# Shaping a minibinder for a RimJ/RimL family N-acetyltransferase

Target sequence: MHRSAEIIVTPRLILRSLASADIQVLYDHVLSDAAVMAAALFGGPMSFSQSIRFIDRSFDNGSGKRGLGVLVERDTQQVVGFAGLLQCAALGKPDFELGFVLRRSAWGRGYATEIGRGQLHYGFHVLGLPRILALASPKNNASIAVLKKIGMDFHSNVLDAQRGDRLVYAARRPL

Starting binder sequence: MKYTAKEQLARVFRILLNMAKDGVISKEKAKEKFYDNFGELYSEANPKEKKDLEELLEAVENLDDDNLFEEFNEYIKK

Predicted structure:
């Protein structure tokens, strides 16, 4: 049996690799939740079948380096969502974008800002990325506020035929 | 994005079987969810993909339910 690897540790949160037991929890509280997934860049809630395919495609497969991981509250060990750095070609060249999705019970506690900062630090200083992107719907003011608060700057608009207008925010590795 | 429909379904079933091995779901539930995934992928598949998916479905139906995890792992190594 493989133990889940810790990827990012913040004061209140751990981002770790996915384990089998997390799949049902993510489905029940995150991926199937219409309100949670309406706020996410992934377009809407998923069936269980869609969730399995999404997890297979997007999570880090136990490498602990890149891809999505499970976001856990340290004090309770409760799964509160998922986050991670994903390959991104929104600007026509290989980049990485940060993402985060929180279950409803975790909203309004500063967790998005906390893990967003953690992801920027990890991407720049552990992975050595020259820059990190984040995409948000122009209508998602809460996400945009988090991106600004963690020090990302507006870069450009992109039009996705399937997802519509998206704002691209970027941060560069400090010199 | 590089996986064929057959490869996607096989990877899904491996995940479901690992969940069953770890006691998260039953083997019966894992097969039920496999069939759900088959149906979703099949409905959007072209004729070649449909034949490939049917091949995988037949292989899974021929596995010994008492050794499902082990037999499927051997099948996909081929």
């Amino acid at each position: 049996m493989h133990r889940s690897a810790e990827i990012i540790v913040t004061p209140r949160l751990i981002l770790r690799s996915l384990a089998s037991a997390d799949i049902q929890v993510l489905y029940d509280h995150v991926l199937s939740d219409a309100a949670v997934m309406a706020a996410a860049l992934f377009g809407g809630p998923m069936s269980f079948s869609q969730s399995i395919r999404f997890i297979d495609r997007s999570f880090d497969n136990g490498s602990g380096k890149r891809g999505l991981g499970v976001l856990v509250e340290r004090d309770t060990q409760q799964v509160v969502g998922f986050a991670g750095l994903l390959q991104c070609a929104a600007l026509g060249k290989p980049d990485f974008e940060l993402g985060f999705v929180l279950r409803r019970s975790a909203w309004g506690r500063g967790y998005a800002t906390e893990i967003g900062r953690g992801q920027l630090h990890y991407g720049f200083h552990v992975l050595g990325l020259p820059r990190i992107l984040a995409l948000a719907s122009p209508k998602n003011n809460a996400s945009i506020a988090v991106l600004k608060k963690i020090g990302m700057d507006f870069h450009s608009n992109v039009l996705d035929a399937q997802r519509g207008d998206r704002l691209v925010y970027a941060a560069r590795r400090p010199l | 994005m590089k996986y064929t429909a057959k490869e996607q379904l096989a990877r899904v079933f491996r995940i479901l079987l690992n969940m069953a091995k770890d006691g998260v779901i039953s083997k019966e539930k894992a097969k039920e969810k496999f069939y759900d995934n088959f149906g979703e992928l099949y409905s959007e598949a072209n004729p070649k993909e449909k034949k490939d998916l049917e091949e995988l479905l037949e292989a899974v139906e021929n596995l010994d339910d008492d050794n499902l995890f082990e037999e499927f792992n051997e099948y996909i190594k081929k």

The target is a RimJ/RimL family protein N-acetyltransferase from Alphaproteobacteria, and the binder has 78 residues. The mostly helical site spans two stretches of the target, S20 to I23 and S47 to D56. It offers hydrophobic side chains (I23, F48, I52), several serines and two opposite charges (R53, D56). The binder meets it with helix 1, helix 2 and the loop between them.

Every structure and binding outcome here is a computed prediction, and none comes from an experiment. Each variant is built on the baseline, the best design so far, and compared with it. All swaps are in the binder.

## Around target S20, F48 and S49

The first variant swaps N to K at position 18 and D to N at position 65. Binder N18, in helix 1, only grazes target S20, while D65 lies in a loop with no lasting target contact. Would these swaps make a poorer binder?

No, the prediction is a better one, and both enter the baseline. K18 still only grazes S20, and N65 gains no contact. Both swaps make the net charge more positive, which may matter, but the contacts do not explain the gain and neither swap can be credited alone.

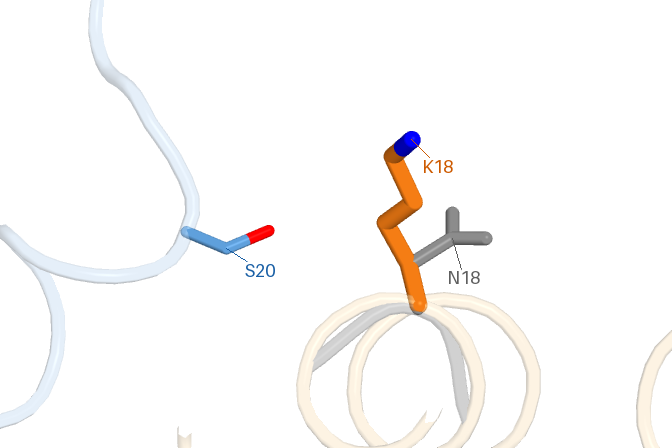
N to K at binder position 18, with the old side chain in gray, the new one in orange and target S20 in blue. These views use one predicted model apiece and draw its polar contacts as dashes; the text counts only contacts that most of the models share.

Binder K33, in helix 2, rests against target F48. Does K to H at position 33 enhance affinity, reduce it or leave it alone?

It enhances predicted affinity and is kept. H33 also rests against F48, although binder E40 loses a hydrogen bond to target S49. A flat histidine ring may suit the aromatic F48 better than a flexible, charged lysine does.

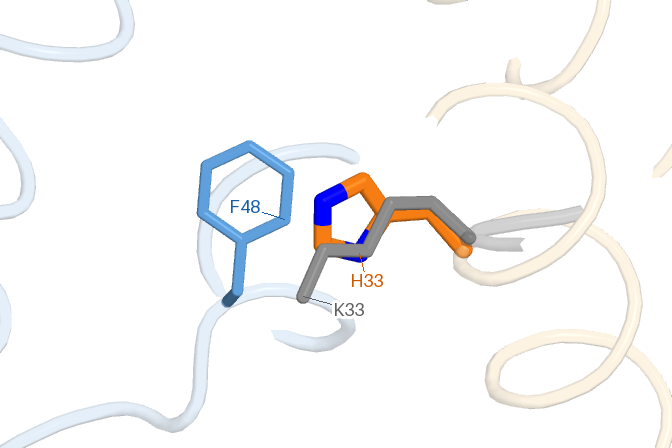
K to H at binder position 33, beside target F48.

Binder N37, a turn further along, lies against target S49 and hydrogen bonds to both S49 and R53. Would N to D at position 37 make the design bind any differently?

Yes, it is predicted to bind far more weakly, so N37 stays. D37 still touches S49 and forms a salt bridge with R53, but the original hydrogen bonds are gone. Binder D22 and L41 also lose their packing against target S20 and R53, respectively. An amide can both donate and accept hydrogen bonds, whereas a carboxylate only accepts, and the new charge pair apparently cannot make up the difference.

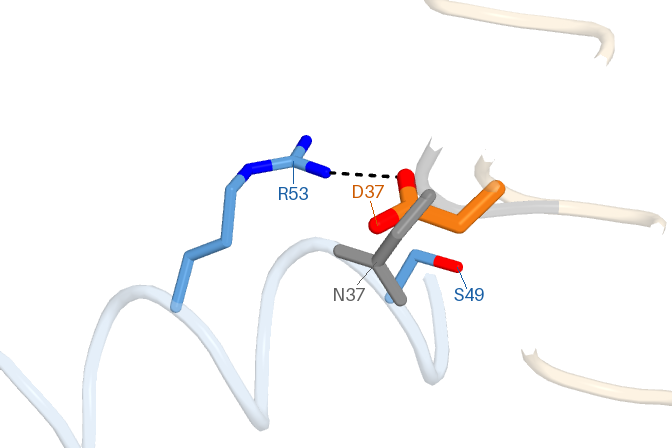
N to D at binder position 37, with target S49 and R53.

## In and around the patch at target I52 and R53

Binder V12, in helix 1, sits against target I52 and R53. Compared with the baseline, does V to A at position 12 improve binding?

Yes, predicted binding improves, and A12 is carried forward. It only brushes those two residues, so added contact is not the explanation. The smaller side chain may let its neighbours settle more comfortably, or alanine's greater preference for helices may steady helix 1.

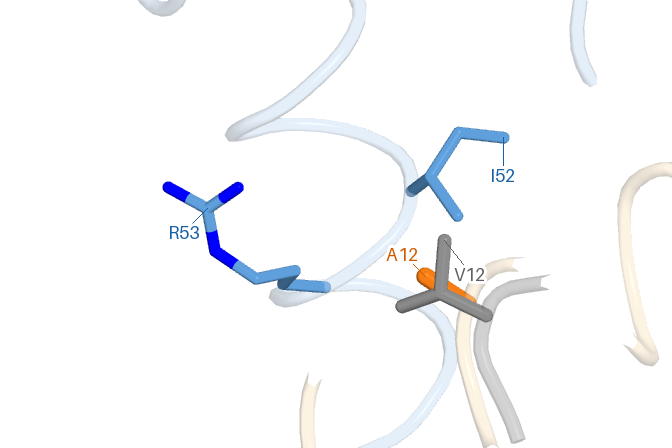
V to A at binder position 12, with target I52 and R53.

Binder E44, in helix 2, has no consistent contact with the target. Does E to D at position 44 make a better binder?

No, the prediction is about the same, and E44 stays. D44 finds no partner either, so shortening this acid probably changes little at the interface.

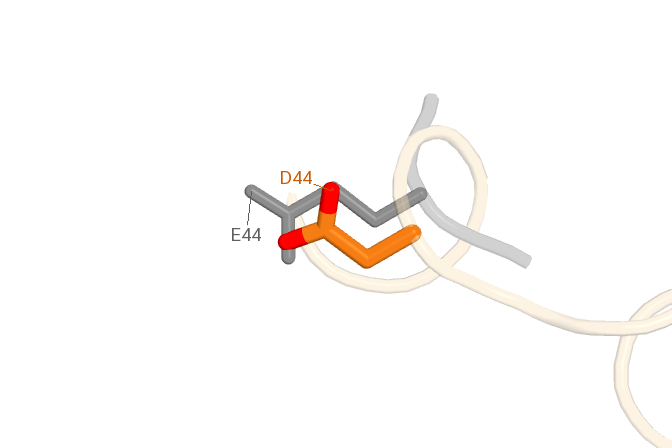
E to D at binder position 44, with no target residue near enough to draw.

Binder E40, also in helix 2, hydrogen bonds to target S47 and forms a salt bridge with target R53. Suppose we swap E to Y at position 40: would the binder be poorer?

Yes, far poorer by prediction, and the swap is dropped. The variant cannot be placed reliably on the target, so its contacts are unknown. A bulky, neutral tyrosine cannot pair charges with R53, which is a likely cause.

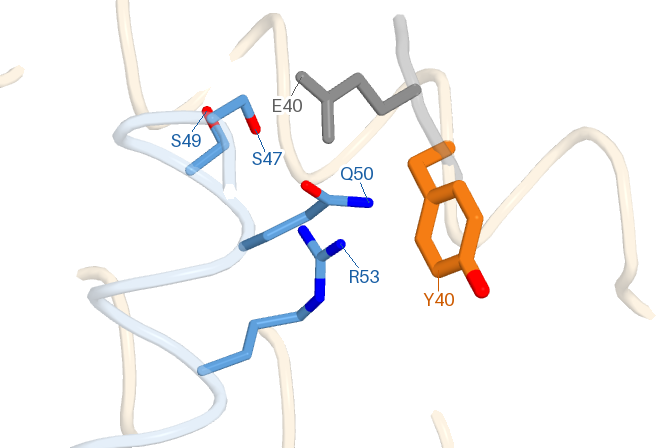
E to Y at binder position 40, with target S47, S49, Q50 and R53.

Binder D36, in helix 2, makes only glancing contact with target S49. Is D to N at position 36 affinity-enhancing, affinity-reducing or neutral?

It is predicted to be neutral and is not kept. N36 touches S49 just as lightly, suggesting that the negative charge here contributes little.

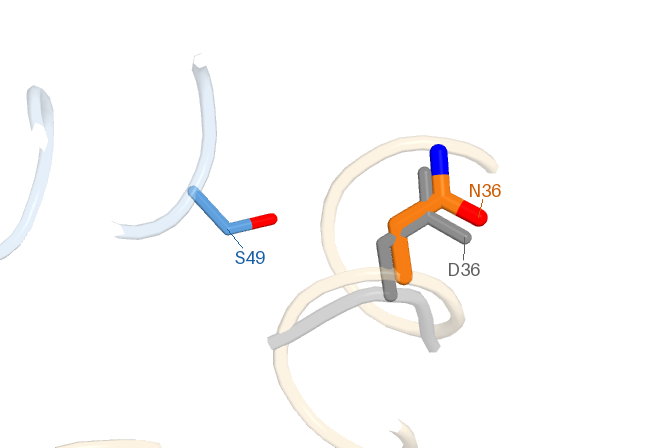
D to N at binder position 36, beside target S49.

The next variant combines Q to E at position 8 with Y to R at position 35. Binder Q8, in helix 1, grazes target R53, and Y35, in helix 2, has no stable target contact. Would the pair change binding?

No, computed binding is essentially unchanged, and the baseline stands. E8 still only grazes R53, and R35 picks up no contact. An acid near an arginine seems to offer little without a salt bridge, though the two swaps could also offset each other.

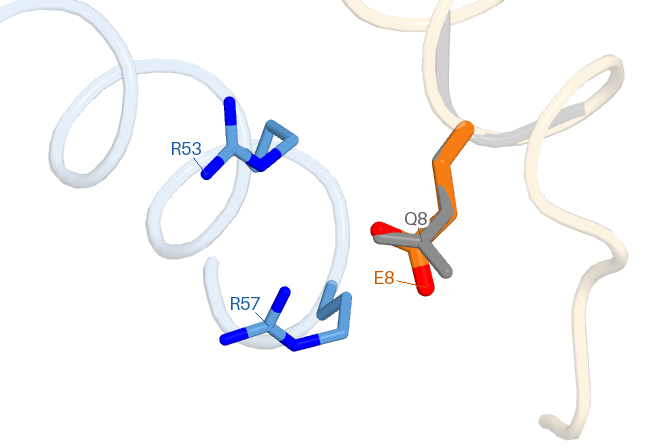
Q to E at binder position 8, with target R53 and R57.

Binder E40 still links target S47 and R53 in the baseline. Does E to A at position 40 improve on that design?

No, predicted binding declines sharply, and E40 stays. No dependable bound arrangement emerges. Since a small side chain fares badly just as a large one does, the missing carboxylate is a likelier cause than crowding.

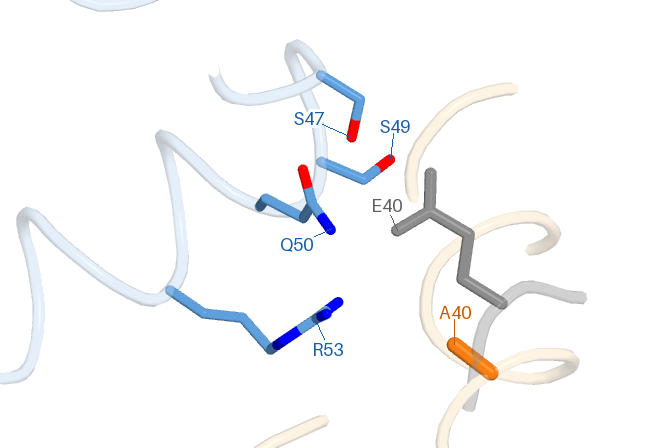
E to A at binder position 40, with target S47, S49, Q50 and R53.

Binder S43, in helix 2, does not steadily touch the target. Does S to A at position 43 make the binder better?

No, it is modelled as about equal, and S43 is retained. A43 makes no lasting contact either, and any help it gives the helix appears too small to matter.

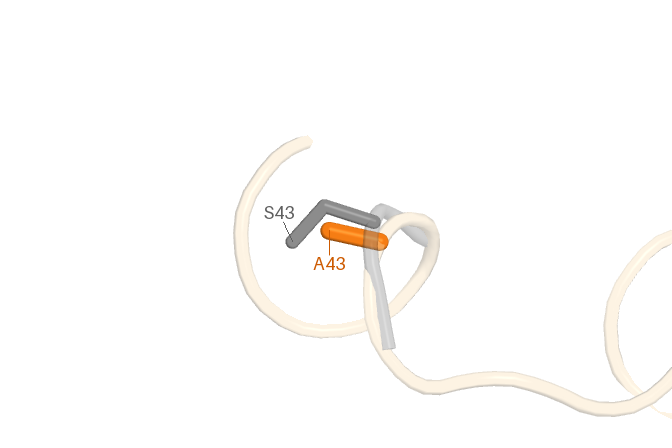
S to A at binder position 43, with no target residue near enough to draw.

## The charged residues and the hydrophobic face of helix 1

Binder R11, in helix 1, lies against target D56 and forms a salt bridge with it. With R to Y at position 11, would the binder be poorer?

Yes, it is predicted to be much poorer, so R11 stays. Y11 scarcely reaches D56, and the salt bridge is gone. The target's acid probably needs a long, positively charged partner.

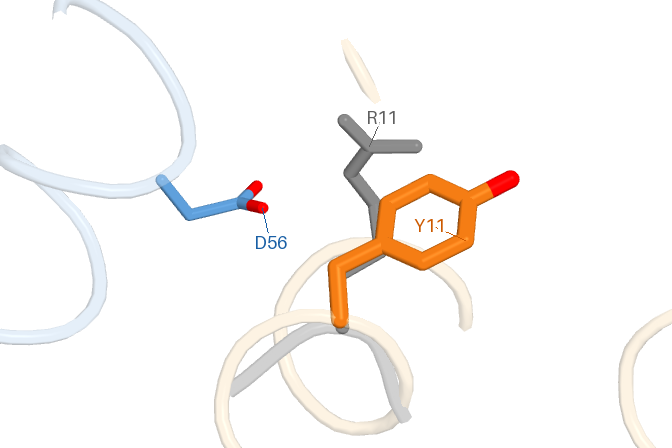
R to Y at binder position 11, beside target D56.

Another variant pairs Q to Y at position 8 with E to L at position 40. Binder Q8 brushes target R53, while E40 bonds to target S47 and R53. Does this pair enhance affinity, reduce it or have no effect?

It greatly reduces predicted affinity and is discarded. There is no trustworthy placement from which to read contacts. Losing the acid at position 40 fits the earlier results, but Y8 may share the blame.

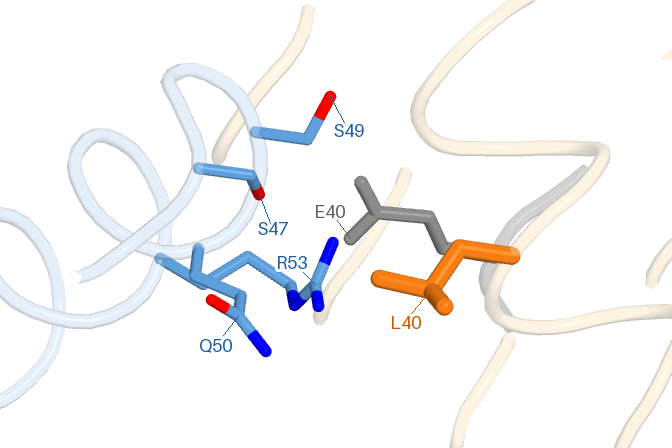
E to L at binder position 40, laid onto the earlier design's pose, with target S47, S49, Q50 and R53.

Binder M19, in helix 1, nestles against target I23, and binder D36 lightly touches target S49. Would M to W at position 19, together with D to T at position 36, alter binding?

Yes, computed binding is far weaker, and neither swap is kept. How this variant sits on the target is uncertain. Rigid tryptophan may not fit where flexible methionine does, and branched threonine may unsettle helix 2 in a way asparagine does not. These effects cannot be separated here.

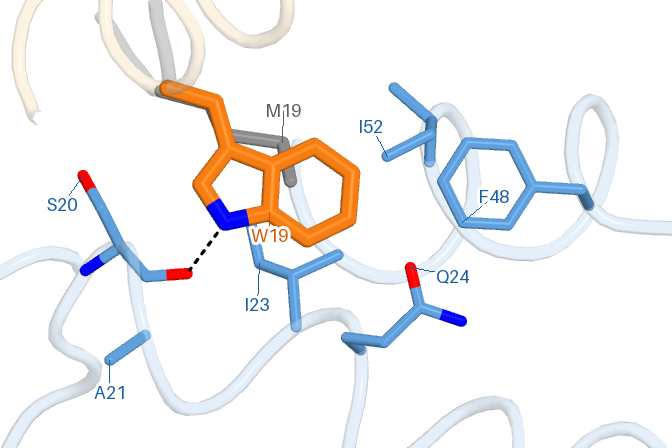
M to W at binder position 19, with target S20, A21, I23, Q24, F48 and I52.

Binder R11 provides both packing and a charge pair at target D56. Does R to M at position 11 improve binding over the baseline?

No, predicted binding falls steeply, and R11 remains. No reliable complex emerges. Methionine is long and flexible but uncharged, which, alongside the tyrosine result, points to the salt bridge as arginine's key contribution.

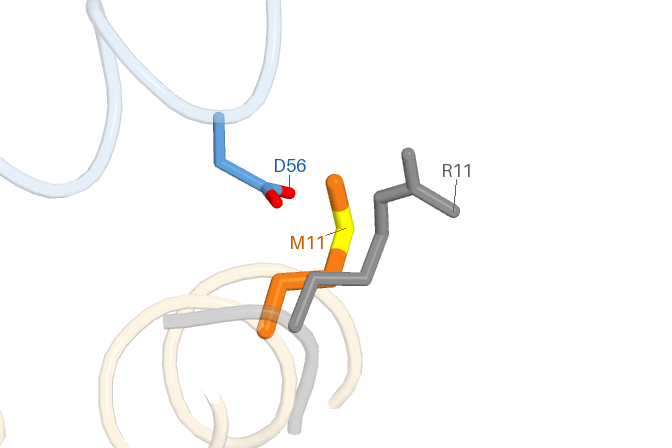
R to M at binder position 11, beside target D56.

Binder L16, in helix 1, presses against target I52, while binder E40 engages target S47 and R53. Does L to T at position 16, with E to A at position 40, make a better binder?

No, the prediction is a far worse one with no well-defined placement, and the baseline stands. Threonine may cover I52 less well, but alanine at position 40 is very damaging by itself, so this says little about position 16.

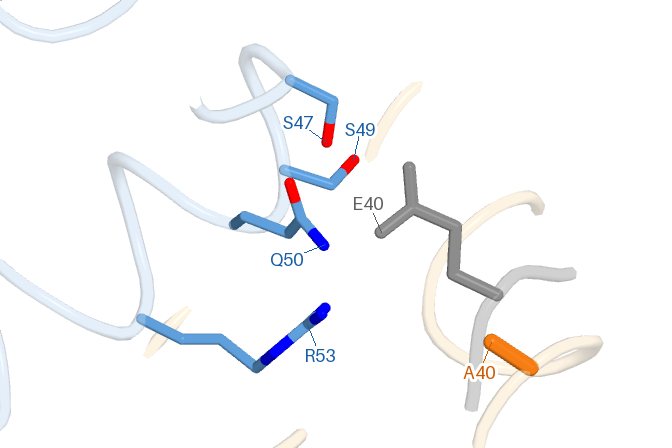
E to A at binder position 40, shown among target S47, S49, Q50 and R53.

## Outside the contact surface

This variant joins Y to R at position 35, in helix 2, with N to G at position 62, in helix 3. Neither original residue keeps in contact with the target. Would the binder become poorer?

No, it is predicted to be better, and both swaps are kept. Neither R35 nor G62 makes a lasting target contact, so the interface offers no explanation. R35 brings no gain when paired with E8, which hints at G62 or the combination, but neither swap is tested alone.

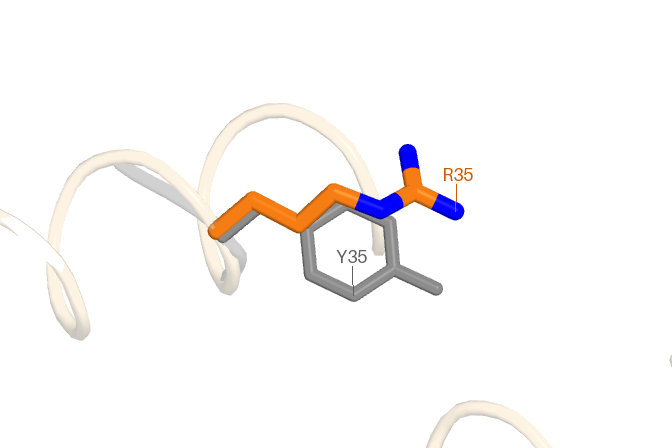
Y to R at binder position 35, with no target residue near enough to draw.

## The whole interface

The best design overall is: MKYTAKEQLARAFRILLKMAKDGVISKEKAKEHFRDNFGELYSEANPKEKKDLEELLEAVEGLDNDNLFEEFNEYIKK

It carries A12, K18, H33, R35, G62 and N65. Its predicted binding is far better than that of the starting design, and its interface is modelled with confidence.

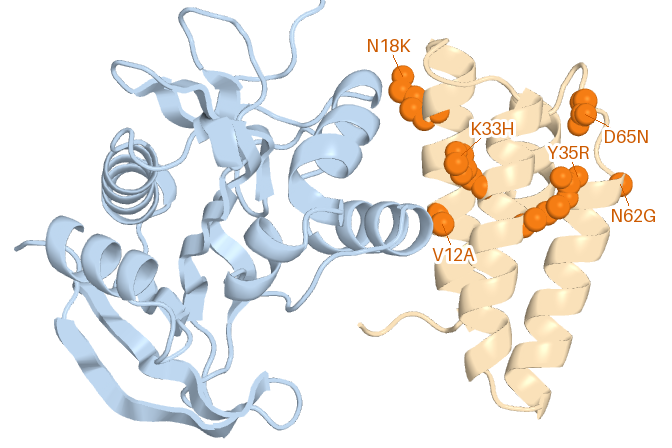
The final complex, with the target in pale blue, the binder in pale orange and the side chains that differ from the start as orange spheres.

The predictions favor three polar anchors on the binder. These are arginine at position 11 for target D56, glutamate at 40 for target S47 and R53, and asparagine at 37 for target S49 and R53, including a backbone hydrogen bond with S49.

Beside them, the best model keeps a hydrophobic face: binder I15 against target I52 and D56, L16 against I52, M19 against I23, and V24 against S20 and A21. Binder L41 rests on target R53, and binder D22 hydrogen bonds to target S20. None of these is swapped alone, so their support comes mainly from the modelled contacts. The predictions also prefer a small alanine to valine at position 12, and a histidine ring to lysine at position 33, facing target F48.

What they disfavor is removing the charge at binder position 11 or 40, replacing the amide at 37 with an acid, or combining tryptophan at 19 with threonine at 36.